# Antibody substitutions at a helix-and-strand site on dihydrodipicolinate reductase

The target was a sequence from Enterobacterales, listed as dihydrodipicolinate reductase and possibly representing a single domain.

Target sequence: MELAGKVKTANGYAHVSVEASFSRSVHGEQVEFLVTRSMNDHHLVVTHKLSGRMVCPIDFLATALEGAELAGRKALDSFLFGVGEKRFIDAVSRSTAS

The starting binder was an antibody Fv, numbered here sequentially along each chain: VH: EVQLQQSGVELVRAGSSVKMSCKASGYTFTDYRMNWVKQRPGQGLEWIGYNYPGNGETTYNEKFKGKTTLTVDKSSNTAYMQLRSLTSEDSAVYFCARSEYDDGNPPFDYWGQGTTLTVSS VL: DIQMTQIPSSLSASLGDRVSISCRASQDILDFFNWYQQKPDGTIKLLIYFADELQSGVPSRFSGSGSGTDYSLTISNLEQEDIATYFCQQVAHKPWTFGGGTKLEIK

In silico complex, binder last:
Amino acid sequence: MELAGKVKTANGYAHVSVEASFSRSVHGEQVEFLVTRSMNDHHLVVTHKLSGRMVCPIDFLATALEGAELAGRKALDSFLFGVGEKRFIDAVSRSTAS
Amino acid sequence: EVQLQQSGVELVRAGSSVKMSCKASGYTFTDYRMNWVKQRPGQGLEWIGYNYPGNGETTYNEKFKGKTTLTVDKSSNTAYMQLRSLTSEDSAVYFCARSEYDDGNPPFDYWGQGTTLTVSS
Amino acid sequence: DIQMTQIPSSLSASLGDRVSISCRASQDILDFFNWYQQKPDGTIKLLIYFADELQSGVPSRFSGSGSGTDYSLTISNLEQEDIATYFCQQVAHKPWTFGGGTKLEIK
Repeated sequence: MELAGKVKTANGYAHVSVEASFSRSVHGEQVEFLVTRSMNDHHLVVTHKLSGRMVCPIDFLATALEGAELAGRKALDSFLFGVGEKRFIDAVSRSTAS
Repeated sequence: EVQLQQSGVELVRAGSSVKMSCKASGYTFTDYRMNWVKQRPGQGLEWIGYNYPGNGETTYNEKFKGKTTLTVDKSSNTAYMQLRSLTSEDSAVYFCARSEYDDGNPPFDYWGQGTTLTVSS
Repeated sequence: DIQMTQIPSSLSASLGDRVSISCRASQDILDFFNWYQQKPDGTIKLLIYFADELQSGVPSRFSGSGSGTDYSLTISNLEQEDIATYFCQQVAHKPWTFGGGTKLEIK
């Protein structure tokens, strides 16, 4: 099954390709993430797989040097440290709960 | 009780520099970021950056990196912001505001009263 | 940079009214979103953080809602002390950015 076909960006919605997928423990829960690339401007982001929501950008040079998965994991680590893992789970649970 | 007391009104000439202060009390100074925010009439609020006294981190909004220098003095629980090469665009009210460093979104939970800076030609 | 578009820019209402202020982010900010109140004397305080969490000491007539890109502040039973300018803020991605503000007046 392909990723949801759009990710919200600063310039509106963009069609994406999946460059990597990985899971990570977040506040005691295993959470699935994707590294997605916009087909329009080739920006890379970490995407929350279940909701399709954009989480954080990934530096292009880091991707070129380290590959999509490792660059995505590092970007995600930095993002979660800044906003807090519990708050992140709360935010994505709102979008996936009925 | 948490208090952030800012230094008084500044009237300065264009081209000069100014340094304003924010003295913190009522909490452990090294546990929180100290943020600075600019407010011009009609321009809303702009985040300048912060110091984290706990580990010495300084982070700037790139827009202000060449304009400002943010420092702290842990012995006096005081944060400072220096503005250089002043122009009329720097005339504003400047606030300090603290935020949590660890875990969670960093709301600015306590604010200083603001320091008004007027830059004259 | 994430743009925060705040609507309306000004609002006039009567005591006891219920009013809502909206703020739209240029991208998903995952509820890392705050509301602030600036009184006419220039003092600023936190009202709501993480989209809907009420700060200690803030009256319960203030509430926040929304997620993703669309957020709102609702003030029920307007009181004279609620005359202020209200600002939204995102703290998901640096630089952290604020909305343009909503000036609330009592007619």

The target site combined a helical stretch, including Phe79, Val83, Arg87, Phe88 and Arg94, with a loop and strand running from Arg53 to Cys56. Initially, light-chain Leu30, Phe32 and Phe50 lay against this surface, while light-chain Asp28, Asp31, Asp52 and Glu53 formed salt bridges with its arginines. All structures and binding outcomes described here were computed, not measured.

## Light-chain F32Y

Checked in silico, F32Y looked like a downgrade from the starting design. Phe32 had rested against target Val83 and Arg87. Tyrosine added only a hydroxyl, which can be costly to bury, but the variant could not be placed reliably enough to confirm that explanation.

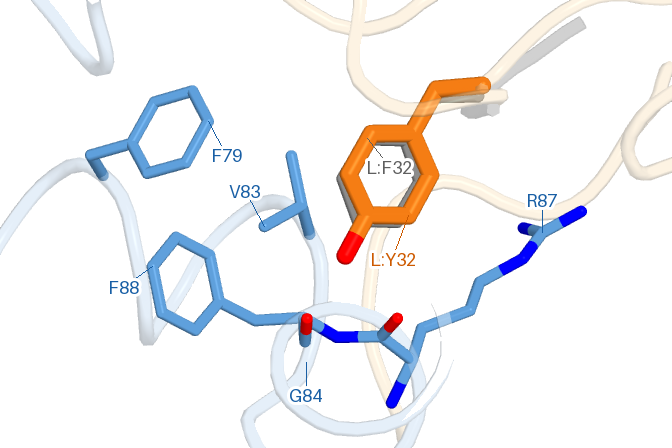
Light-chain F32Y near target Val83, Arg87 and Phe88, with the old side chain gray, the new one orange and target residues blue. Dashes in these pictures mark polar contacts in a single prediction; the text counts only contacts that most of the models share.

## Light-chain F50S

F50S appeared detrimental to predicted binding. The ring had covered target Arg87, Asp90, Ala91 and Arg94. Serine was probably too small to replace that surface, although its position remained uncertain.

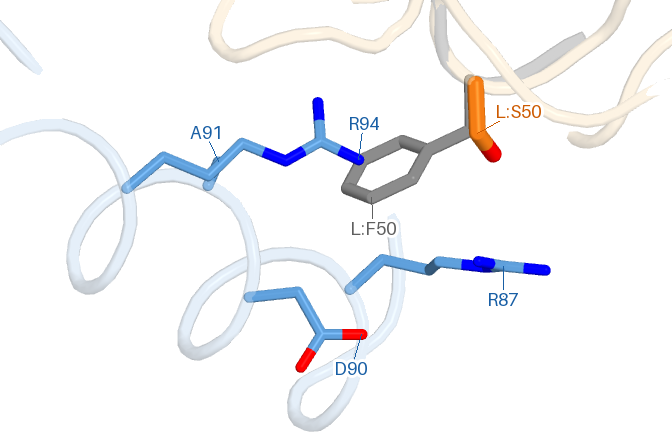
Light-chain F50S, laid onto the earlier pose, beside target Arg87, Asp90, Ala91 and Arg94.

## Heavy-chain G104S + light-chain D31E

G104S + D31E amounted to a predicted setback. Heavy-chain Gly104 had grazed target Gly82, Val83 and Gly84, while light-chain Asp31 had touched Ala91 and paired with Arg94. Serine might have crowded the loop, or the longer glutamate might have misplaced its charge. No dependable structure emerged, and neither substitution could be blamed individually.

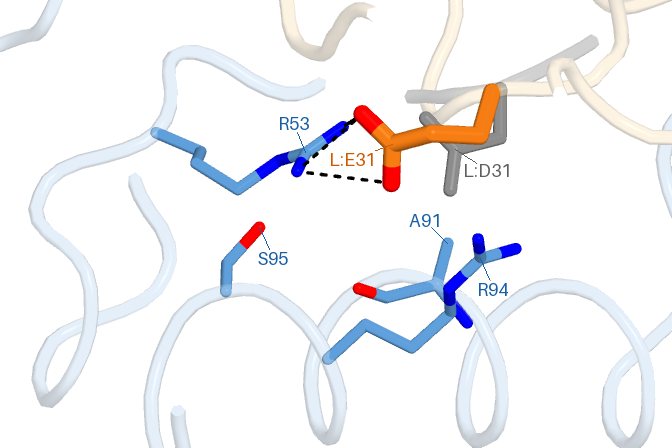
Light-chain D31E with target Arg53, Ala91, Arg94 and Ser95.

## Heavy-chain Y101F + light-chain F50S

The Y101F + F50S change seemed to hurt predicted binding and left the binder's placement unclear. Heavy-chain Tyr101 had only brushed target Phe81. Since removing the light-chain Phe50 ring had already been unfavorable alone, this variant revealed little about the tyrosine's hydroxyl.

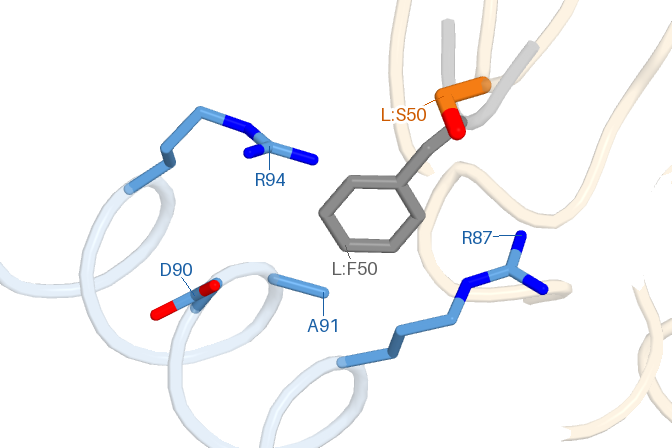
Light-chain F50S with target Arg87, Asp90, Ala91 and Arg94.

## Light-chain D52R

With D52R, the binder was predicted to surpass the starting design, and it became the best design so far. A salt bridge with target Arg94 gave way to contact between two arginines, and light-chain Phe50 lost its contacts with Ala91 and Arg94. Arginines can stack despite their like charges, particularly with an acid such as light-chain Asp31 nearby, but the contacts did not clearly explain the gain.

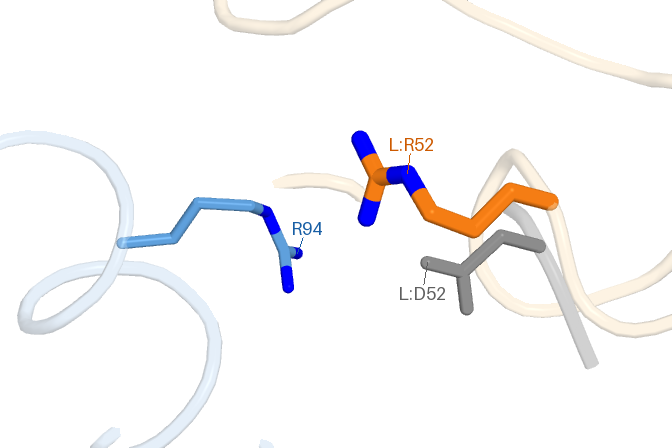
Light-chain D52R beside target Arg94.

## Light-chain F32V + R52W

F32V + R52W was a large predicted loss against the D52R design. Valine removed the ring that had met target Val83 and Arg87, while tryptophan replaced the flexible arginine beside Arg94 with a rigid, uncharged ring system. The complex was too uncertain to separate their effects.

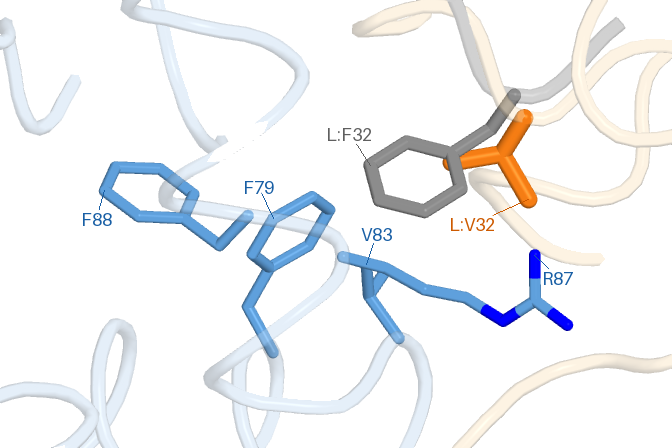
Light-chain F32V with target Phe79, Val83, Arg87 and Phe88.

## Light-chain Y49N + F50Y

In silico, Y49N + F50Y looked like a major downgrade, with no trustworthy binding arrangement. Framework Tyr49 had skimmed target Arg87, and Phe50 had leaned on Arg87 and Asp90. Losing one ring may have loosened support for the loop, and adding a hydroxyl to the other may have spoiled its fit.

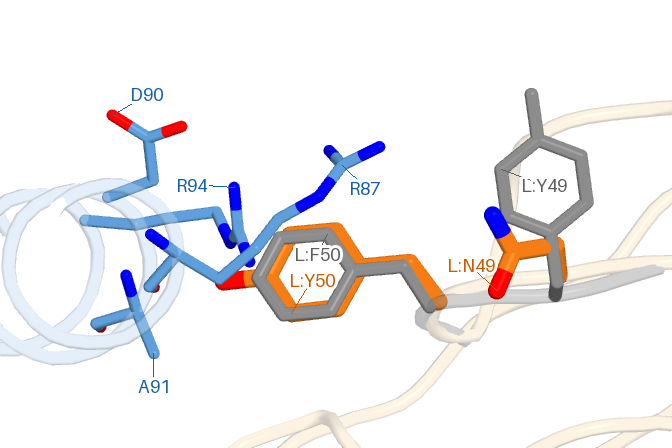
Light-chain Y49N + F50Y, laid onto the earlier pose, near target Arg87, Asp90, Ala91 and Arg94.

## Heavy-chain Y101W

Y101W appeared strongly detrimental to predicted binding. Tyr101 had no consistent target contact, and the tryptophan variant could not be positioned with confidence, so contacts offered no explanation. The larger ring may have disturbed the CDR-H3 loop.

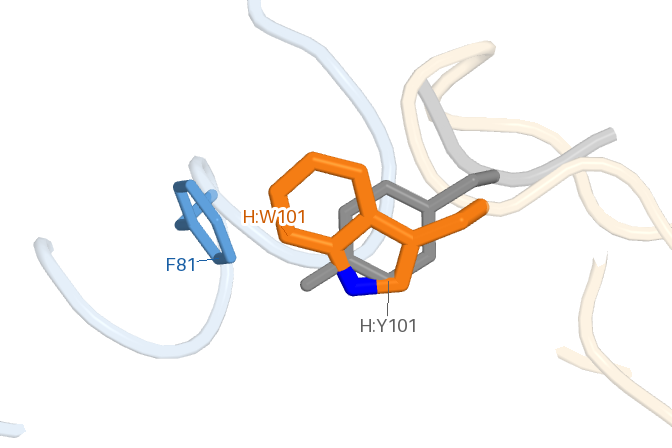
Heavy-chain Y101W with target Phe81.

## Light-chain F50V

The prediction for F50V was a severe setback, and its structure was unreliable. Valine stayed hydrophobic but lacked the reach and flat face that phenylalanine had presented to target Arg87 and Asp90. Together with the serine result, this suggested that the ring itself mattered.

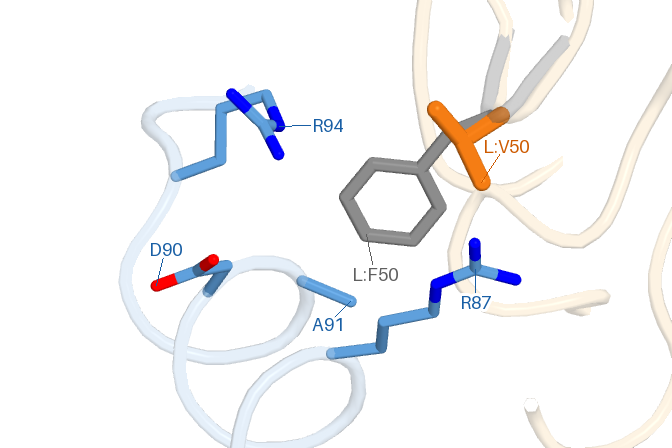
Light-chain F50V with target Arg87, Asp90, Ala91 and Arg94.

## Light-chain L30E

The L30E change seemed to hurt predicted binding badly. Leu30 had sat against target Val55, Phe79 and Phe88. No firm pose was found for the variant, but a carboxylate in that nonpolar patch would probably have shed water without gaining a charged partner.

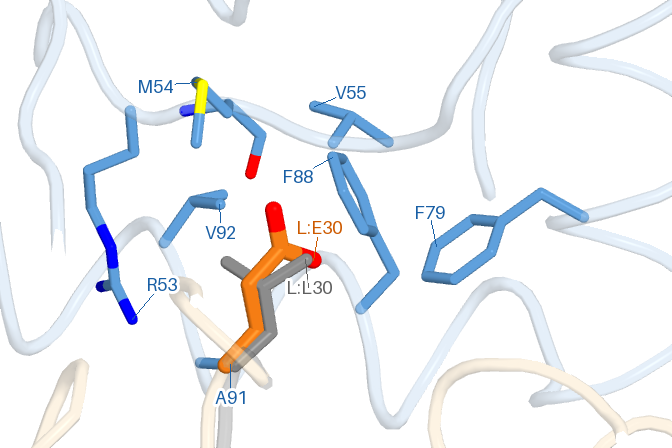
Light-chain L30E, laid onto the earlier pose, among target Val55, Phe79, Phe88 and Val92.

## Light-chain V91K

With V91K, the binder was expected to outperform the best design so far, and the substitution was kept alongside D52R. Val91 had made no lasting target contact, and lysine only just reached target Val83. Heavy-chain Asn105 also gained contact with Val83, so the benefit may have come indirectly, through a shift in CDR-H3.

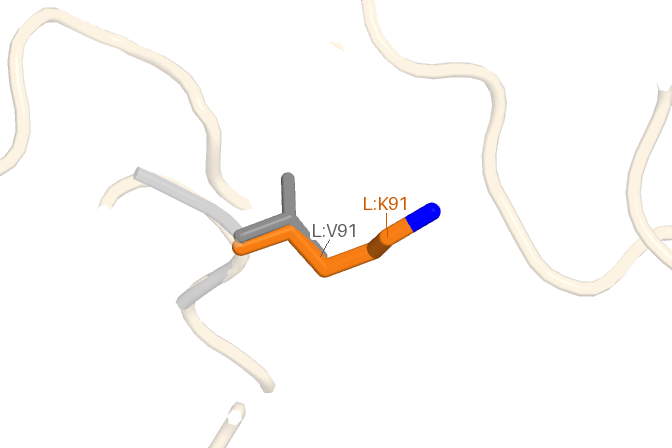
Light-chain V91K, with no target residue close enough to be drawn.

## Heavy-chain D103E + light-chain L30F

D103E + L30F was a predicted gain, and both substitutions were carried forward. Heavy-chain Asp103 had hardly reached target Val83 and Gly84, whereas the longer glutamate rested on Gly84 and hydrogen-bonded to the Lys86 backbone.

At light-chain position 30, leucine had contacted target Phe79 and Phe88. Phenylalanine gave up Phe79 but spanned Arg53, Met54, Val55, Phe88 and Val92, and light-chain Phe32 now reached Phe88 too. Either the hydrogen bond or the broader packing could have helped.

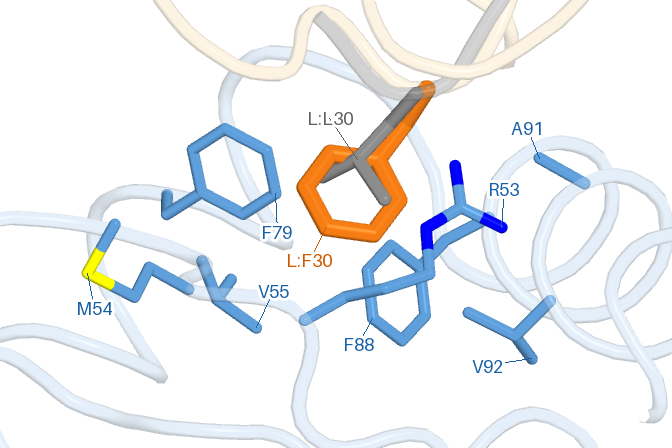
Light-chain L30F among target Arg53, Met54, Val55, Phe88 and Val92.

## Light-chain F32S

Checked in silico, F32S looked like a wash and was not kept. Serine let go of target Val83, Arg87 and Phe88. Heavy-chain Glu103 and light-chain His93 lost their hydrogen bonds to the target backbone, but heavy-chain Gly104 and Asn105 formed new ones with Gly82. That rearrangement may have compensated for the missing ring.

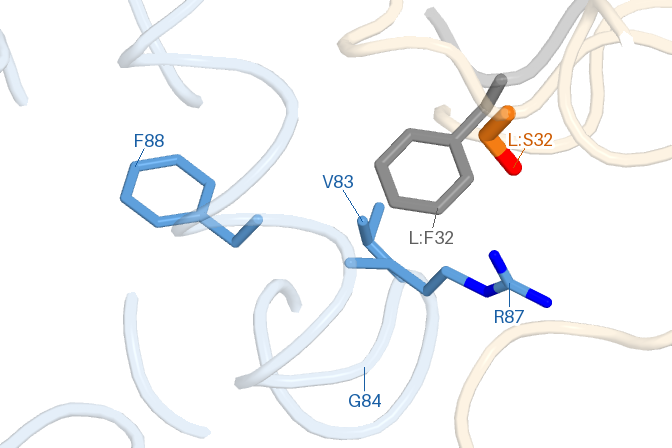
Light-chain F32S with target Val83, Gly84, Arg87 and Phe88.

## Light-chain F32E

F32E appeared highly detrimental to predicted binding. Glutamate retained only the contact with target Val83. Much as with serine, heavy-chain Gly104 and Asn105 bonded to Gly82 while the Glu103 and His93 bonds disappeared. The difference plausibly lay in the cost of holding a negative charge against a nonpolar surface.

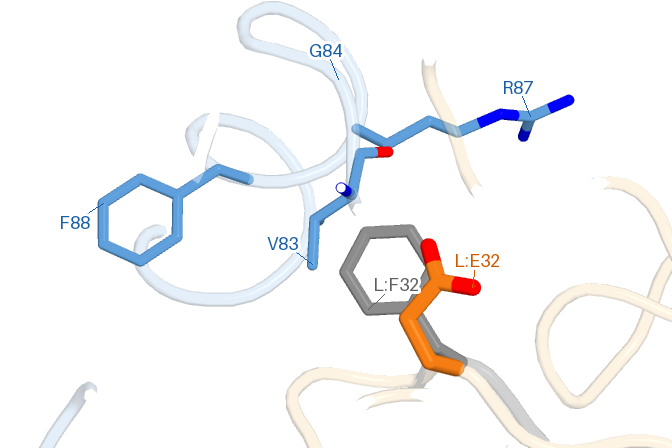
Light-chain F32E with target Val83, Gly84, Arg87 and Phe88.

## Light-chain Y49F

Y49F came out as a neutral change in the prediction, and tyrosine stayed. Both rings made only glancing contact with target Arg87, suggesting that the hydroxyl contributed little.

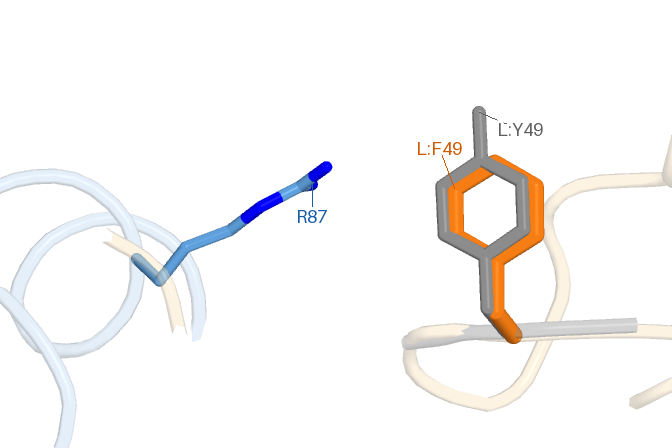
Light-chain Y49F beside target Arg87.

## Light-chain F50Y

On its own, the F50Y change seemed to hurt predicted binding, although tyrosine still lay against target Arg87. Heavy-chain Gly104 and light-chain Ser67 gained hydrogen bonds to the target backbone, but heavy-chain Glu103 lost its bond to Lys86 and light-chain Phe32 slipped off Phe88. The extra hydroxyl may have nudged the binder into a poorer fit.

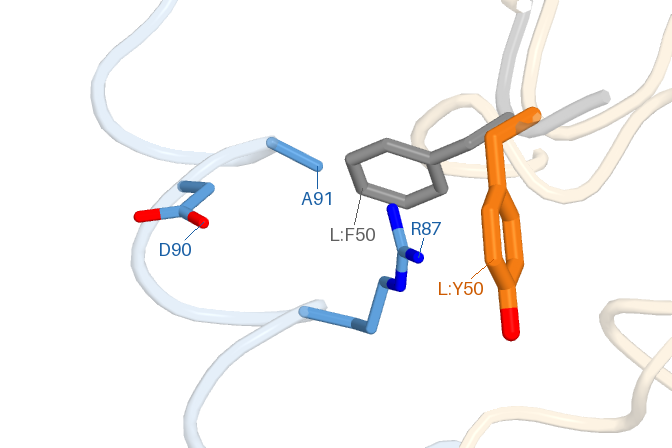
Light-chain F50Y with target Arg87, Asp90 and Ala91.

## Light-chain F30L

With F30L, the binder was predicted to fall below the best design so far. Leucine kept target Val55 and Phe88 but traded Arg53, Met54 and Val92 for Phe79 and Ala91. The Glu103 bond to Lys86 and the Phe32 contact with Phe88 also vanished, and new contacts from light-chain Gln27 and Ser67 evidently did not compensate. Because heavy-chain Glu103 remained, this reversal isolated a benefit of Phe30, which was retained.

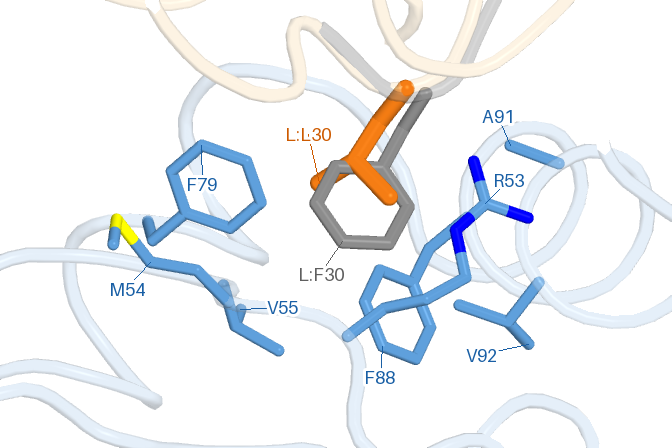
Light-chain F30L among target Val55, Phe79, Phe88, Ala91 and Val92.

## The resulting design

The best design overall carried heavy-chain D103E and light-chain L30F + D52R + V91K. It was predicted to bind far better than the start, with moderate confidence in the modelled interface.

Final sequence: VH: EVQLQQSGVELVRAGSSVKMSCKASGYTFTDYRMNWVKQRPGQGLEWIGYNYPGNGETTYNEKFKGKTTLTVDKSSNTAYMQLRSLTSEDSAVYFCARSEYDEGNPPFDYWGQGTTLTVSS VL: DIQMTQIPSSLSASLGDRVSISCRASQDIFDFFNWYQQKPDGTIKLLIYFARELQSGVPSRFSGSGSGTDYSLTISNLEQEDIATYFCQQKAHKPWTFGGGTKLEIK

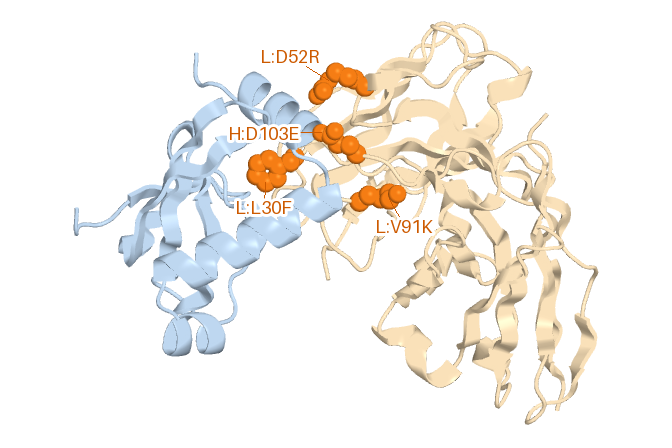
The final complex, with the target pale blue, the binder pale orange and side chains differing from the start shown as orange spheres.

## What the target asked of a binder

The predictions favored phenylalanine at light-chain position 30, against target Val55, Phe88 and Val92, and at position 50, against Arg87. Light-chain position 32 accepted phenylalanine or serine. Arginine at light-chain 52 and lysine at 91 were preferred to the original residues, for less obvious reasons.

Around this core, light-chain Asp28, Asp31 and Glu53 paired with target Arg53, Arg94 and Arg87, respectively. Light-chain His93 and heavy-chain Glu103 and Gly104 hydrogen-bonded to the target backbone, although none of these polar contacts was tested alone.

The predictions argued against glutamate at light-chain 30 or 32, tyrosine at 32 or 50, small side chains at 50, and tryptophan at heavy-chain 101. Despite the site's arginines, acids appeared to belong around its nonpolar patch and not within it.